Designing a minibinder for an Acidiplasma HTH marR-type domain protein

The target is an HTH marR-type domain-containing protein from Acidiplasma, and the binder is a minibinder of 63 residues.

Target sequence: MDDTLEIWEYLDKILGCYIKKIKLRLEKDGLTITDYKIIYLLTKGQQPMKNIAGELSLANGWVTDIVDRLERKNLLLRKHDMNDRRIVNVELTKEGRNYYEELGLFIKNIISESLKNLNKDEIENFKLILNKISDAIGTELLKSN

Starting binder sequence: DDDDEDEDEEEEEERLAAGRELMAVFEALVALRKELNDDGDDDDEDRLDLAIFMYHHLRDYLQ

Predicted complex (target, then binder):
Amino acid sequence: MDDTLEIWEYLDKILGCYIKKIKLRLEKDGLTITDYKIIYLLTKGQQPMKNIAGELSLANGWVTDIVDRLERKNLLLRKHDMNDRRIVNVELTKEGRNYYEELGLFIKNIISESLKNLNKDEIENFKLILNKISDAIGTELLKSN
Amino acid sequence: DDDDEDEDEEEEEERLAAGRELMAVFEALVALRKELNDDGDDDDEDRLDLAIFMYHHLRDYLQ
């Protein structure tokens, strides 16, 4: 029997559980994962609309529809550039920033709860195992991109 | 022992650090599956994106 496949199946199930919980939380709030991607980008500062489309590989019309919806929810706002009206900049409102922080606390709680039954030695061993796995499969995707 | 509050906070930080490393592993594994497998499954893109975002939330918190 291939223990490697069993380990992969366990990891995939754990990730699936996290994603399901986050998707359900976003749905309860009237949001999608794409909505959250846009909110995340805007935590780094205001962005031109075409930067959002490019970063997320979305058609411009899709981005416009999403921004309209998020603006109606008061999570972000648009500003036309006074010098070049073809440029529309988007930024988070205070409510959008607060939502991002609340979702961050929700995410931290999901992860903390999933690991709560591990004692101190088990946590340390788990970290070592995860580092070995990361090293083996290349960690360049894990850097701040 | 009057250190209980400090140990609880340190335990939570270590747990979240392990969680951060777990998200890093998830990000790498989903990226490999996407690279090897092809079909353009939208669920795989959501999985990769969420693993990245969860990692960044944990990194920001542990700062």

All structures and outcomes here, including every effect on binding, are computed from models and have not been tested by experiment.

The first step tried the mutation D46N in the binder's second helix. It ranked about level with the starting design, which stayed the current lead. D46 had rested against the target's I33; N46 only brushed I33 and K37, while the binder's L32 picked up a contact with the target's L141. Asparagine is close to aspartate in size but uncharged, so the negative charge here probably counted for little in the prediction.

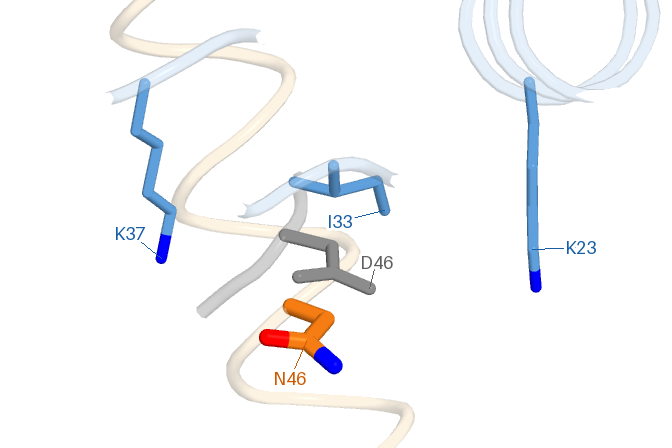
D46N in the binder, with the old side chain in gray, the new one in orange and the target's K23, I33 and K37 in blue. Only one of the repeated predictions is pictured each time, with dashes for its possible hydrogen bonds; the text counts only contacts that most of the models share.

The next step was D43H, near the start of the same helix. The predicted effect was neutral, and the lead was unchanged. Neither the aspartate nor the histidine held a steady contact with the target. That probably explains the result: a side chain that meets nothing has little to gain or lose, even when its charge changes.

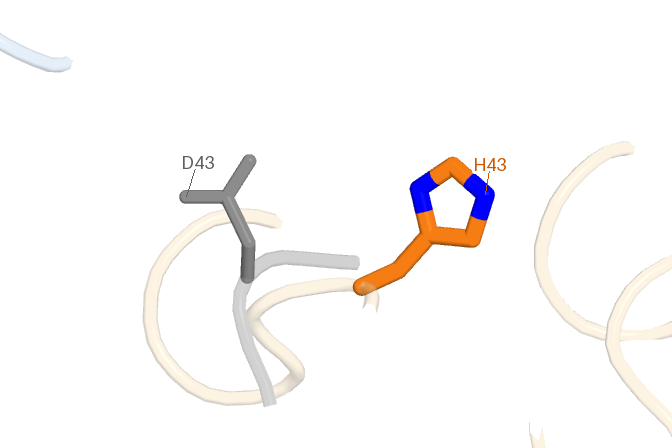
D43H, with the old binder laid onto the new pose and no target residue close enough to be drawn.

R33Y followed, toward the end of the first helix. By the score it was neither superior nor inferior, and it was not carried forward. R33 had formed a salt bridge with the target's D12, which an uncharged tyrosine cannot do. The model did not settle on a reliable position for Y33, so the contacts do not show what made up for the lost charge pair.

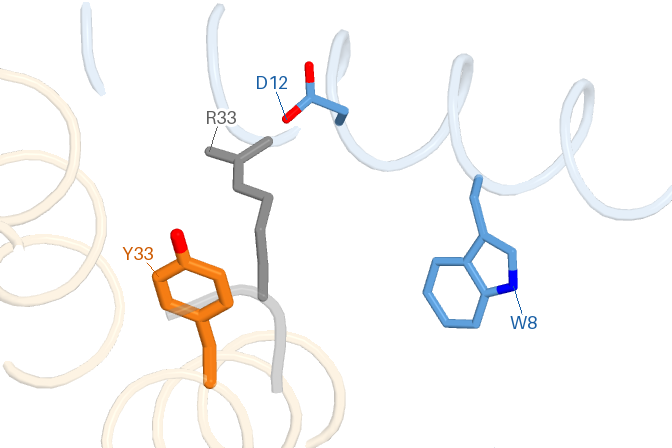
R33Y in the binder, beside the target's W8 and D12.

Next came E27L, in the first helix. It ranked far higher and became the current lead. E27 had touched nothing steadily, whereas L27 lay against L142, near the target's C-terminus. The binder's H56 also gained a contact with the target's N145. The likely reason is polarity: leucine offers a nonpolar surface to a nonpolar neighbor, and glutamate does not.

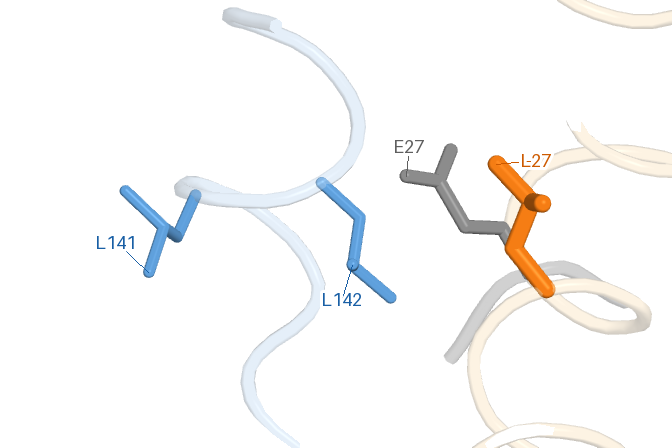
E27L in the binder, beside the target's L141 and L142.

A combined step then made four mutations: E14D and A18N in the first helix, L50W and H57M in the second. Together they were computed to be strongly unfavorable, and the lead stood. In the lead, E14 formed a salt bridge with K127, A18 sat against I123 and K127, L50 lay among I19, K23 and I33, and H57 hydrogen-bonded to Y36 while touching Y100, G104 and I107. None of the four new side chains was placed reliably, so blame cannot be divided. One plausible contribution is that methionine is a poor substitute for histidine's hydrogen bond.

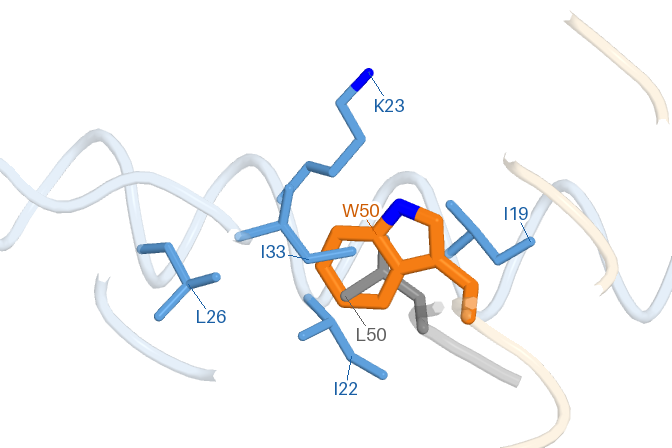
L50W, one of the four mutations in this step, beside the target's I19, I22, K23, L26 and I33.

E12R, near the start of the first helix, was tested alone. It ranked lower, so E12 was kept. The glutamate had hydrogen-bonded to the target's S112, and the arginine made no steady contact. A new contact between the binder's L29 and the target's L11 did not make up the difference. The lost hydrogen bond is the likeliest reason for the predicted penalty.

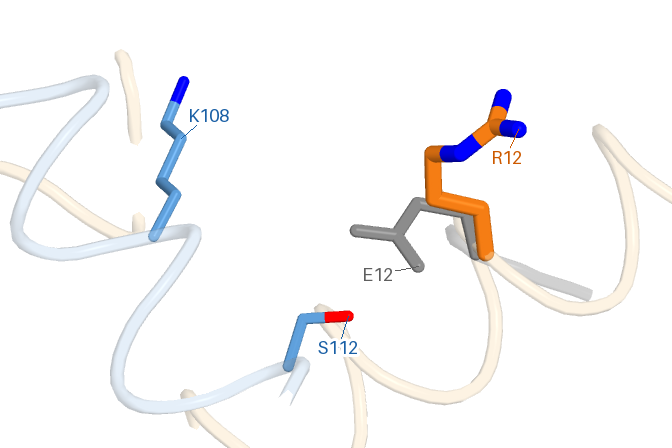
E12R in the binder, beside the target's K108 and S112.

Four more mutations were then combined: A18E and A24R in the first helix, D43Y and L58I in the second. The set was inferior by a wide margin and was dropped. A18 had rested on I123 and K127, A24 had lightly touched S134 and T139, D43 had brushed K23, and L58 had lain against K108 and I111. The new side chains had no dependable positions. Replacing two small alanines at the interface with long, charged residues may have caused crowding, but the step cannot separate the four effects.

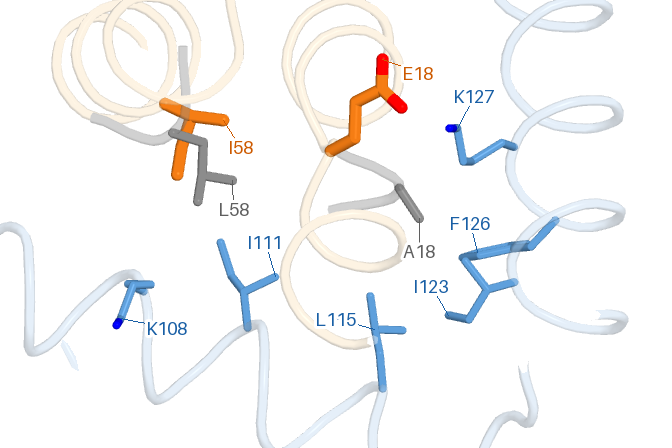
A18E and L58I, laid onto the earlier design's pose, with the target's K108, I111, L115, I123, F126 and K127.

F53I, in the second helix, came next. Its predicted effect was positive, and it became the current lead. Isoleucine kept all three of phenylalanine's contacts, with the target's Y36, K37 and Y40. Elsewhere, L29 gained L11, D46 gained a salt bridge with K37 and R47 gained L15, while H57 lost I107. A smaller nonpolar side chain seems to serve this spot at least as well as an aromatic ring, perhaps because it leaves its neighbors more room.

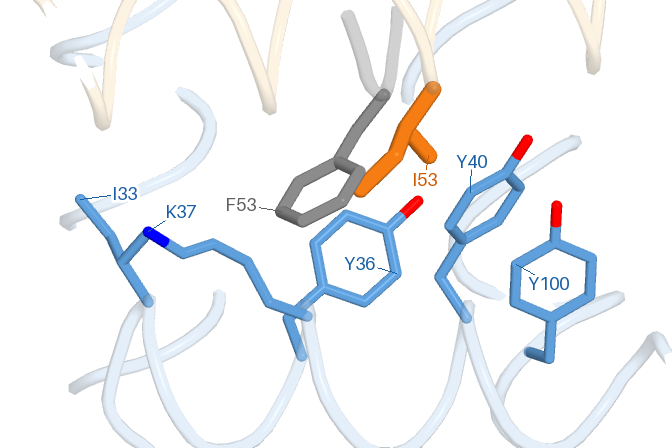
F53I in the binder, beside the target's I33, Y36, K37, Y40 and Y100.

The following step joined A17W in the first helix to R47F, L50I and I52W in the second. It ranked lower, and none of the four was kept. W17 found no steady partner. F47 touched L15 and I19 but gave up R47's salt bridge and backbone hydrogen bond with D12. I50 kept I19 and I33 and exchanged Y36 for I22, and W52 lay against Y40. Contacts from R15, L16 and A18 also thinned. Losing the charged pairing with D12 may have contributed, though the set was never taken apart.

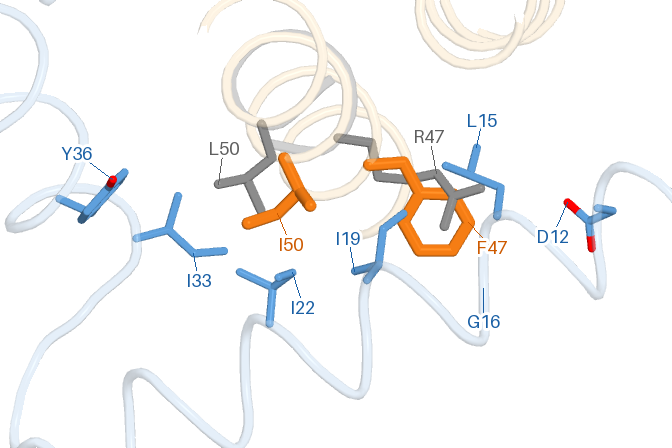
L50I and R47F in the binder, beside the target's D12, L15, G16, I19, I22, I33 and Y36.

Y61F, near the end of the second helix, was a single mutation. It scored about the same, and the lead did not change. Tyrosine had rested on K108; phenylalanine did too, and also reached L105. The two side chains differ only by a hydroxyl group, which had made no hydrogen bond to the target, so a small effect is unsurprising.

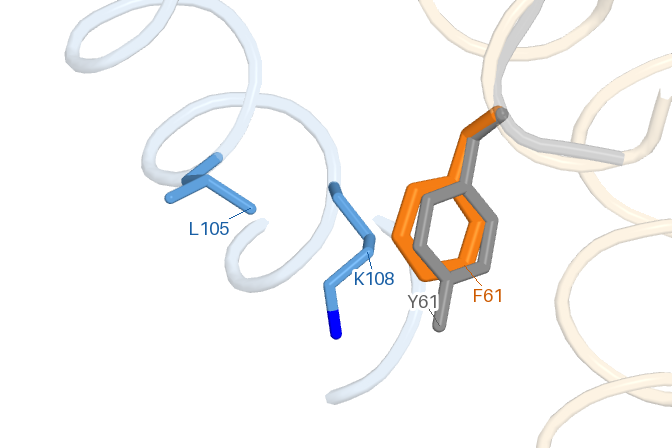
Y61F in the binder, beside the target's L105 and K108.

E14R reversed a charge in the first helix. Even so, it ranked level with the lead and was not adopted. E14 had formed a salt bridge with K127. R14 instead lay along K120, placing two positive charges near each other, and the binder's L16 lost its contact with S112. A penalty might have been expected, and the contacts do not explain why none appeared.

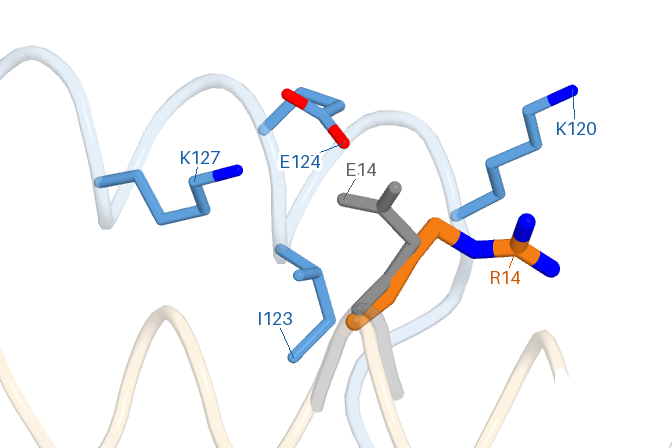
E14R in the binder, beside the target's K120, I123, E124 and K127.

L58E, in the second helix, was also tried alone. It was computed to be strongly unfavorable, and the leucine stayed. L58 had rested on the target's I111, but E58 held no steady contact. L16 lost S112, D46 lost its salt bridge with K37, and M54 lost Y18. The probable reason is that a charged side chain is a poor match for a nonpolar residue such as I111.

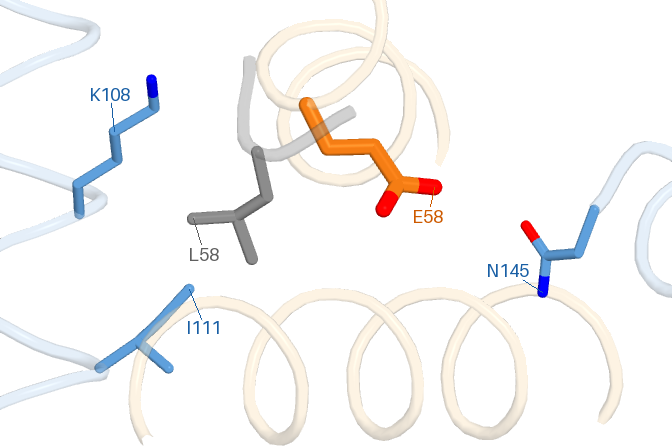
L58E in the binder, beside the target's K108, I111 and N145.

L29M, in the first helix, came next. It left the ranking essentially where it was, and the lead was retained. Methionine kept leucine's contacts with W8 and L11 and added D12, while R47 lost its hydrogen bond to the backbone of D12. Both side chains are nonpolar and similar in size, which fits so small a change.

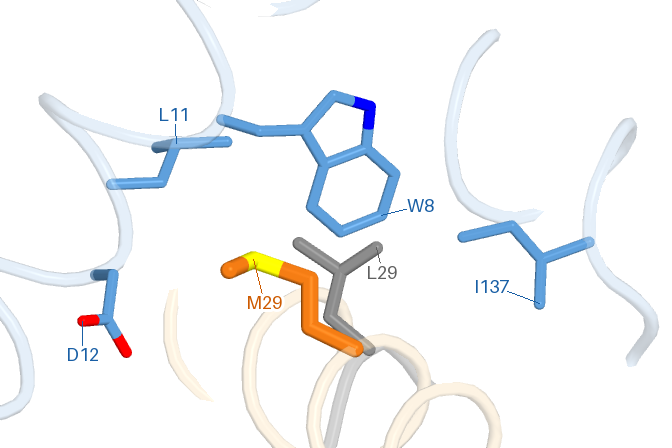
L29M in the binder, beside the target's W8, L11, D12 and I137.

L27N returned to position 27. It ranked lower, so the leucine remained. In this comparison neither side chain kept a steady contact with the target, although L27 had touched L142 when it was introduced. The only recorded loss was M54's contact with I111. Asparagine's polarity probably suits the nonpolar residues near the target's C-terminus less well, but the contacts support this only weakly.

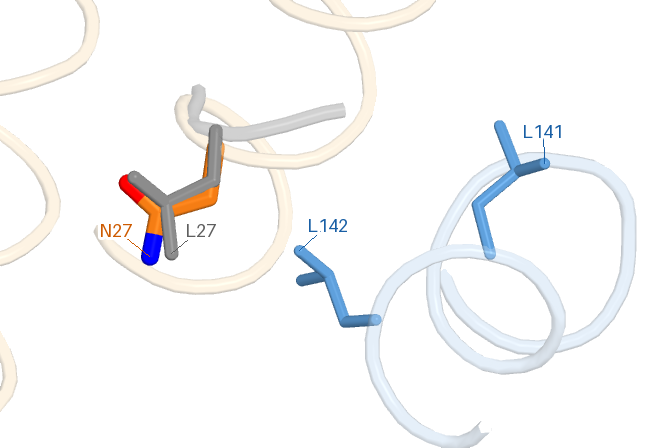
L27N in the binder, beside the target's L141 and L142.

A17E, in the first helix, was then tested. It was neither better nor worse by the score, and it was not carried forward. A17 had only grazed K127, whereas E17 formed a salt bridge with it. The binder's E14 already paired with that lysine, so a second acid may have had little to add.

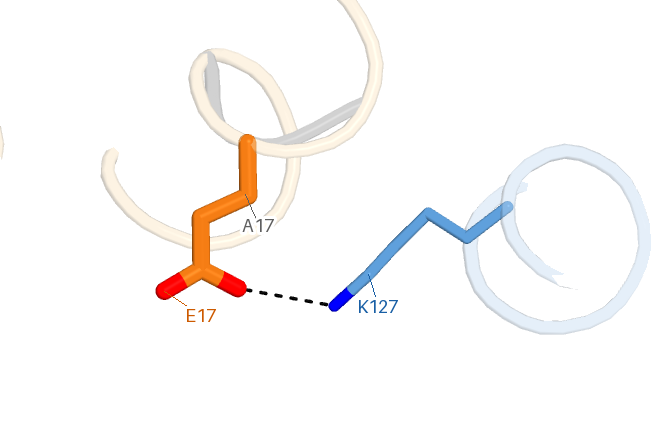
A17E in the binder, beside the target's K127.

The next step combined A28Q and L29M in the first helix with D46E and L48F in the second. The set was superior by the score, and all four became part of the current lead. Q28 kept A28's contact with I137 and added hydrogen bonds to S134, both its side chain and its backbone. M29 again added D12. E46 kept I33 but moved its salt bridge from K37 to K23, and F48 came just within reach of L141. L22 gained F126 and Y55 gained L142, while V25 lost I133, R47 lost its bond to the D12 backbone and M54 lost I111. L29M had been neutral alone, so the gain probably came from elsewhere in the set. The new hydrogen bonds of Q28 are a reasonable candidate, not a proven one.

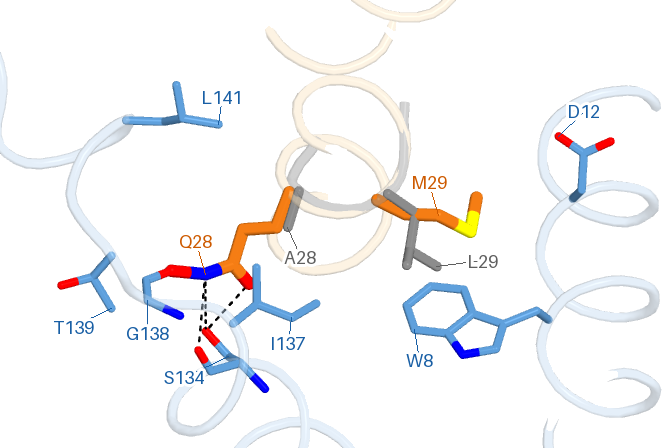
A28Q and L29M in the binder, beside the target's W8, D12, S134, I137, G138, T139 and L141.

Another four followed: D3E in the N-terminal loop, L16I in the first helix, and D42A and Y55R in the second. Their combined predicted effect was strongly negative, and the lead was kept. Positions 3 and 42 met nothing before or after. I16 kept K108 but lost S112, and R55 lost Y55's contact with L142. M23, R47 and I53 each lost a contact too, outweighing small gains by L22 and V25. Swapping an aromatic residue for a charged one beside L142 may have hurt, but no single mutation can be held responsible.

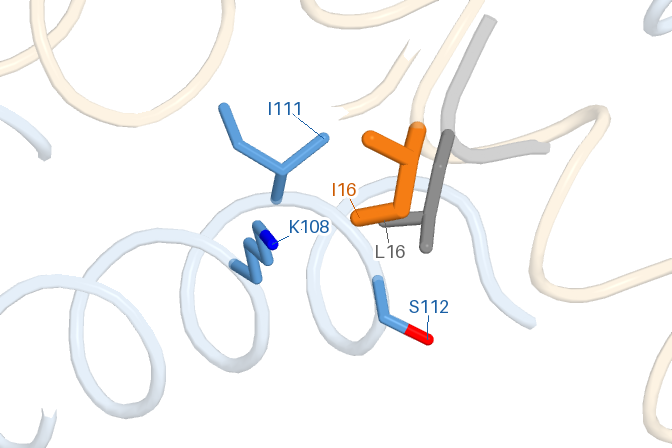
L16I in the binder, beside the target's K108, I111 and S112.

The step after that changed four positions in the first helix: E11P, E14K, R15H and M23K. It ranked far lower and was rejected. P11 lost a slight contact with K120, and K14 lost the salt bridge with K127. H15 gained a hydrogen bond to S112, but E12 lost its own. K23 gave up M23's contacts with Y18 and I111. Proline also tends to disrupt helices, which may have mattered as much as any lost contact; the set does not tell them apart.

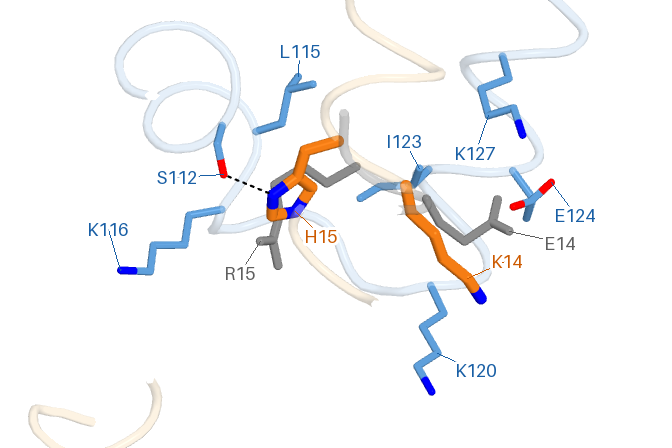
R15H and E14K in the binder, beside the target's S112, L115, K116, K120, I123, E124 and K127.

L50M, in the second helix, was made alone. It ranked higher and became the current lead. Methionine kept leucine's contacts with I19 and I33 and exchanged Y36 for I22. Its flexible, nonpolar side chain probably suits this cluster of isoleucines. Contact with I22 cannot be the whole story, since I50 had reached it too, in a set that ranked lower.

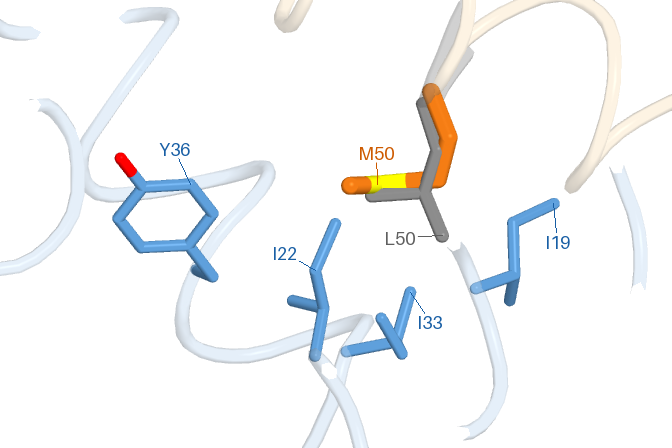
L50M in the binder, beside the target's I19, I22, I33 and Y36.

That design is the overall best. It carries seven mutations, E27L, A28Q, L29M, D46E, L48F, L50M and F53I, and is predicted to be far superior to the starting design.

Final binder sequence: DDDDEDEDEEEEEERLAAGRELMAVFLQMVALRKELNDDGDDDDEERFDMAIIMYHHLRDYLQ

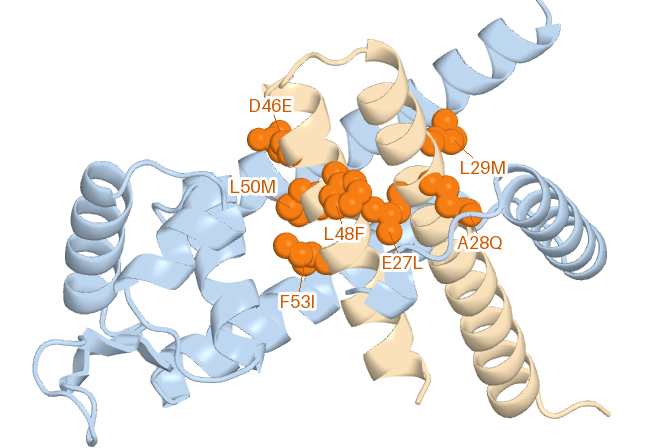
The whole final complex, with the target in pale blue, the binder in pale orange and the side chains that differ from the start as orange spheres.

What does this target want from a binder? The predictions favor two helices that present nonpolar side chains, with polar and charged groups at selected points. In the second helix, position 50 favors methionine facing I19, I22 and I33, and position 53 favors isoleucine against Y36, K37 and Y40. Position 58 favors leucine beside K108 and I111, and an acid there is the clearest thing to avoid. In the first helix, position 27 favors leucine near L141 and L142 over glutamate or asparagine, and position 12 favors glutamate, which can hydrogen-bond to S112, over arginine.

Other preferences are less certain. Glutamine at 28 and glutamate at 46 arrived in a favorable set, where they met S134 and K23, but neither was tested alone. M23 and H57 have sensible contacts in the final model, yet they were changed only within sets that failed. Some positions look tolerant: 14, 17, 29, 33, 43, 46 and 61 each accepted a single mutation with little predicted effect, even where a salt bridge was lost. The predictions therefore favor securing the nonpolar contacts first, adding polar groups where the target offers a partner, and testing mutations singly when the cause of a change matters.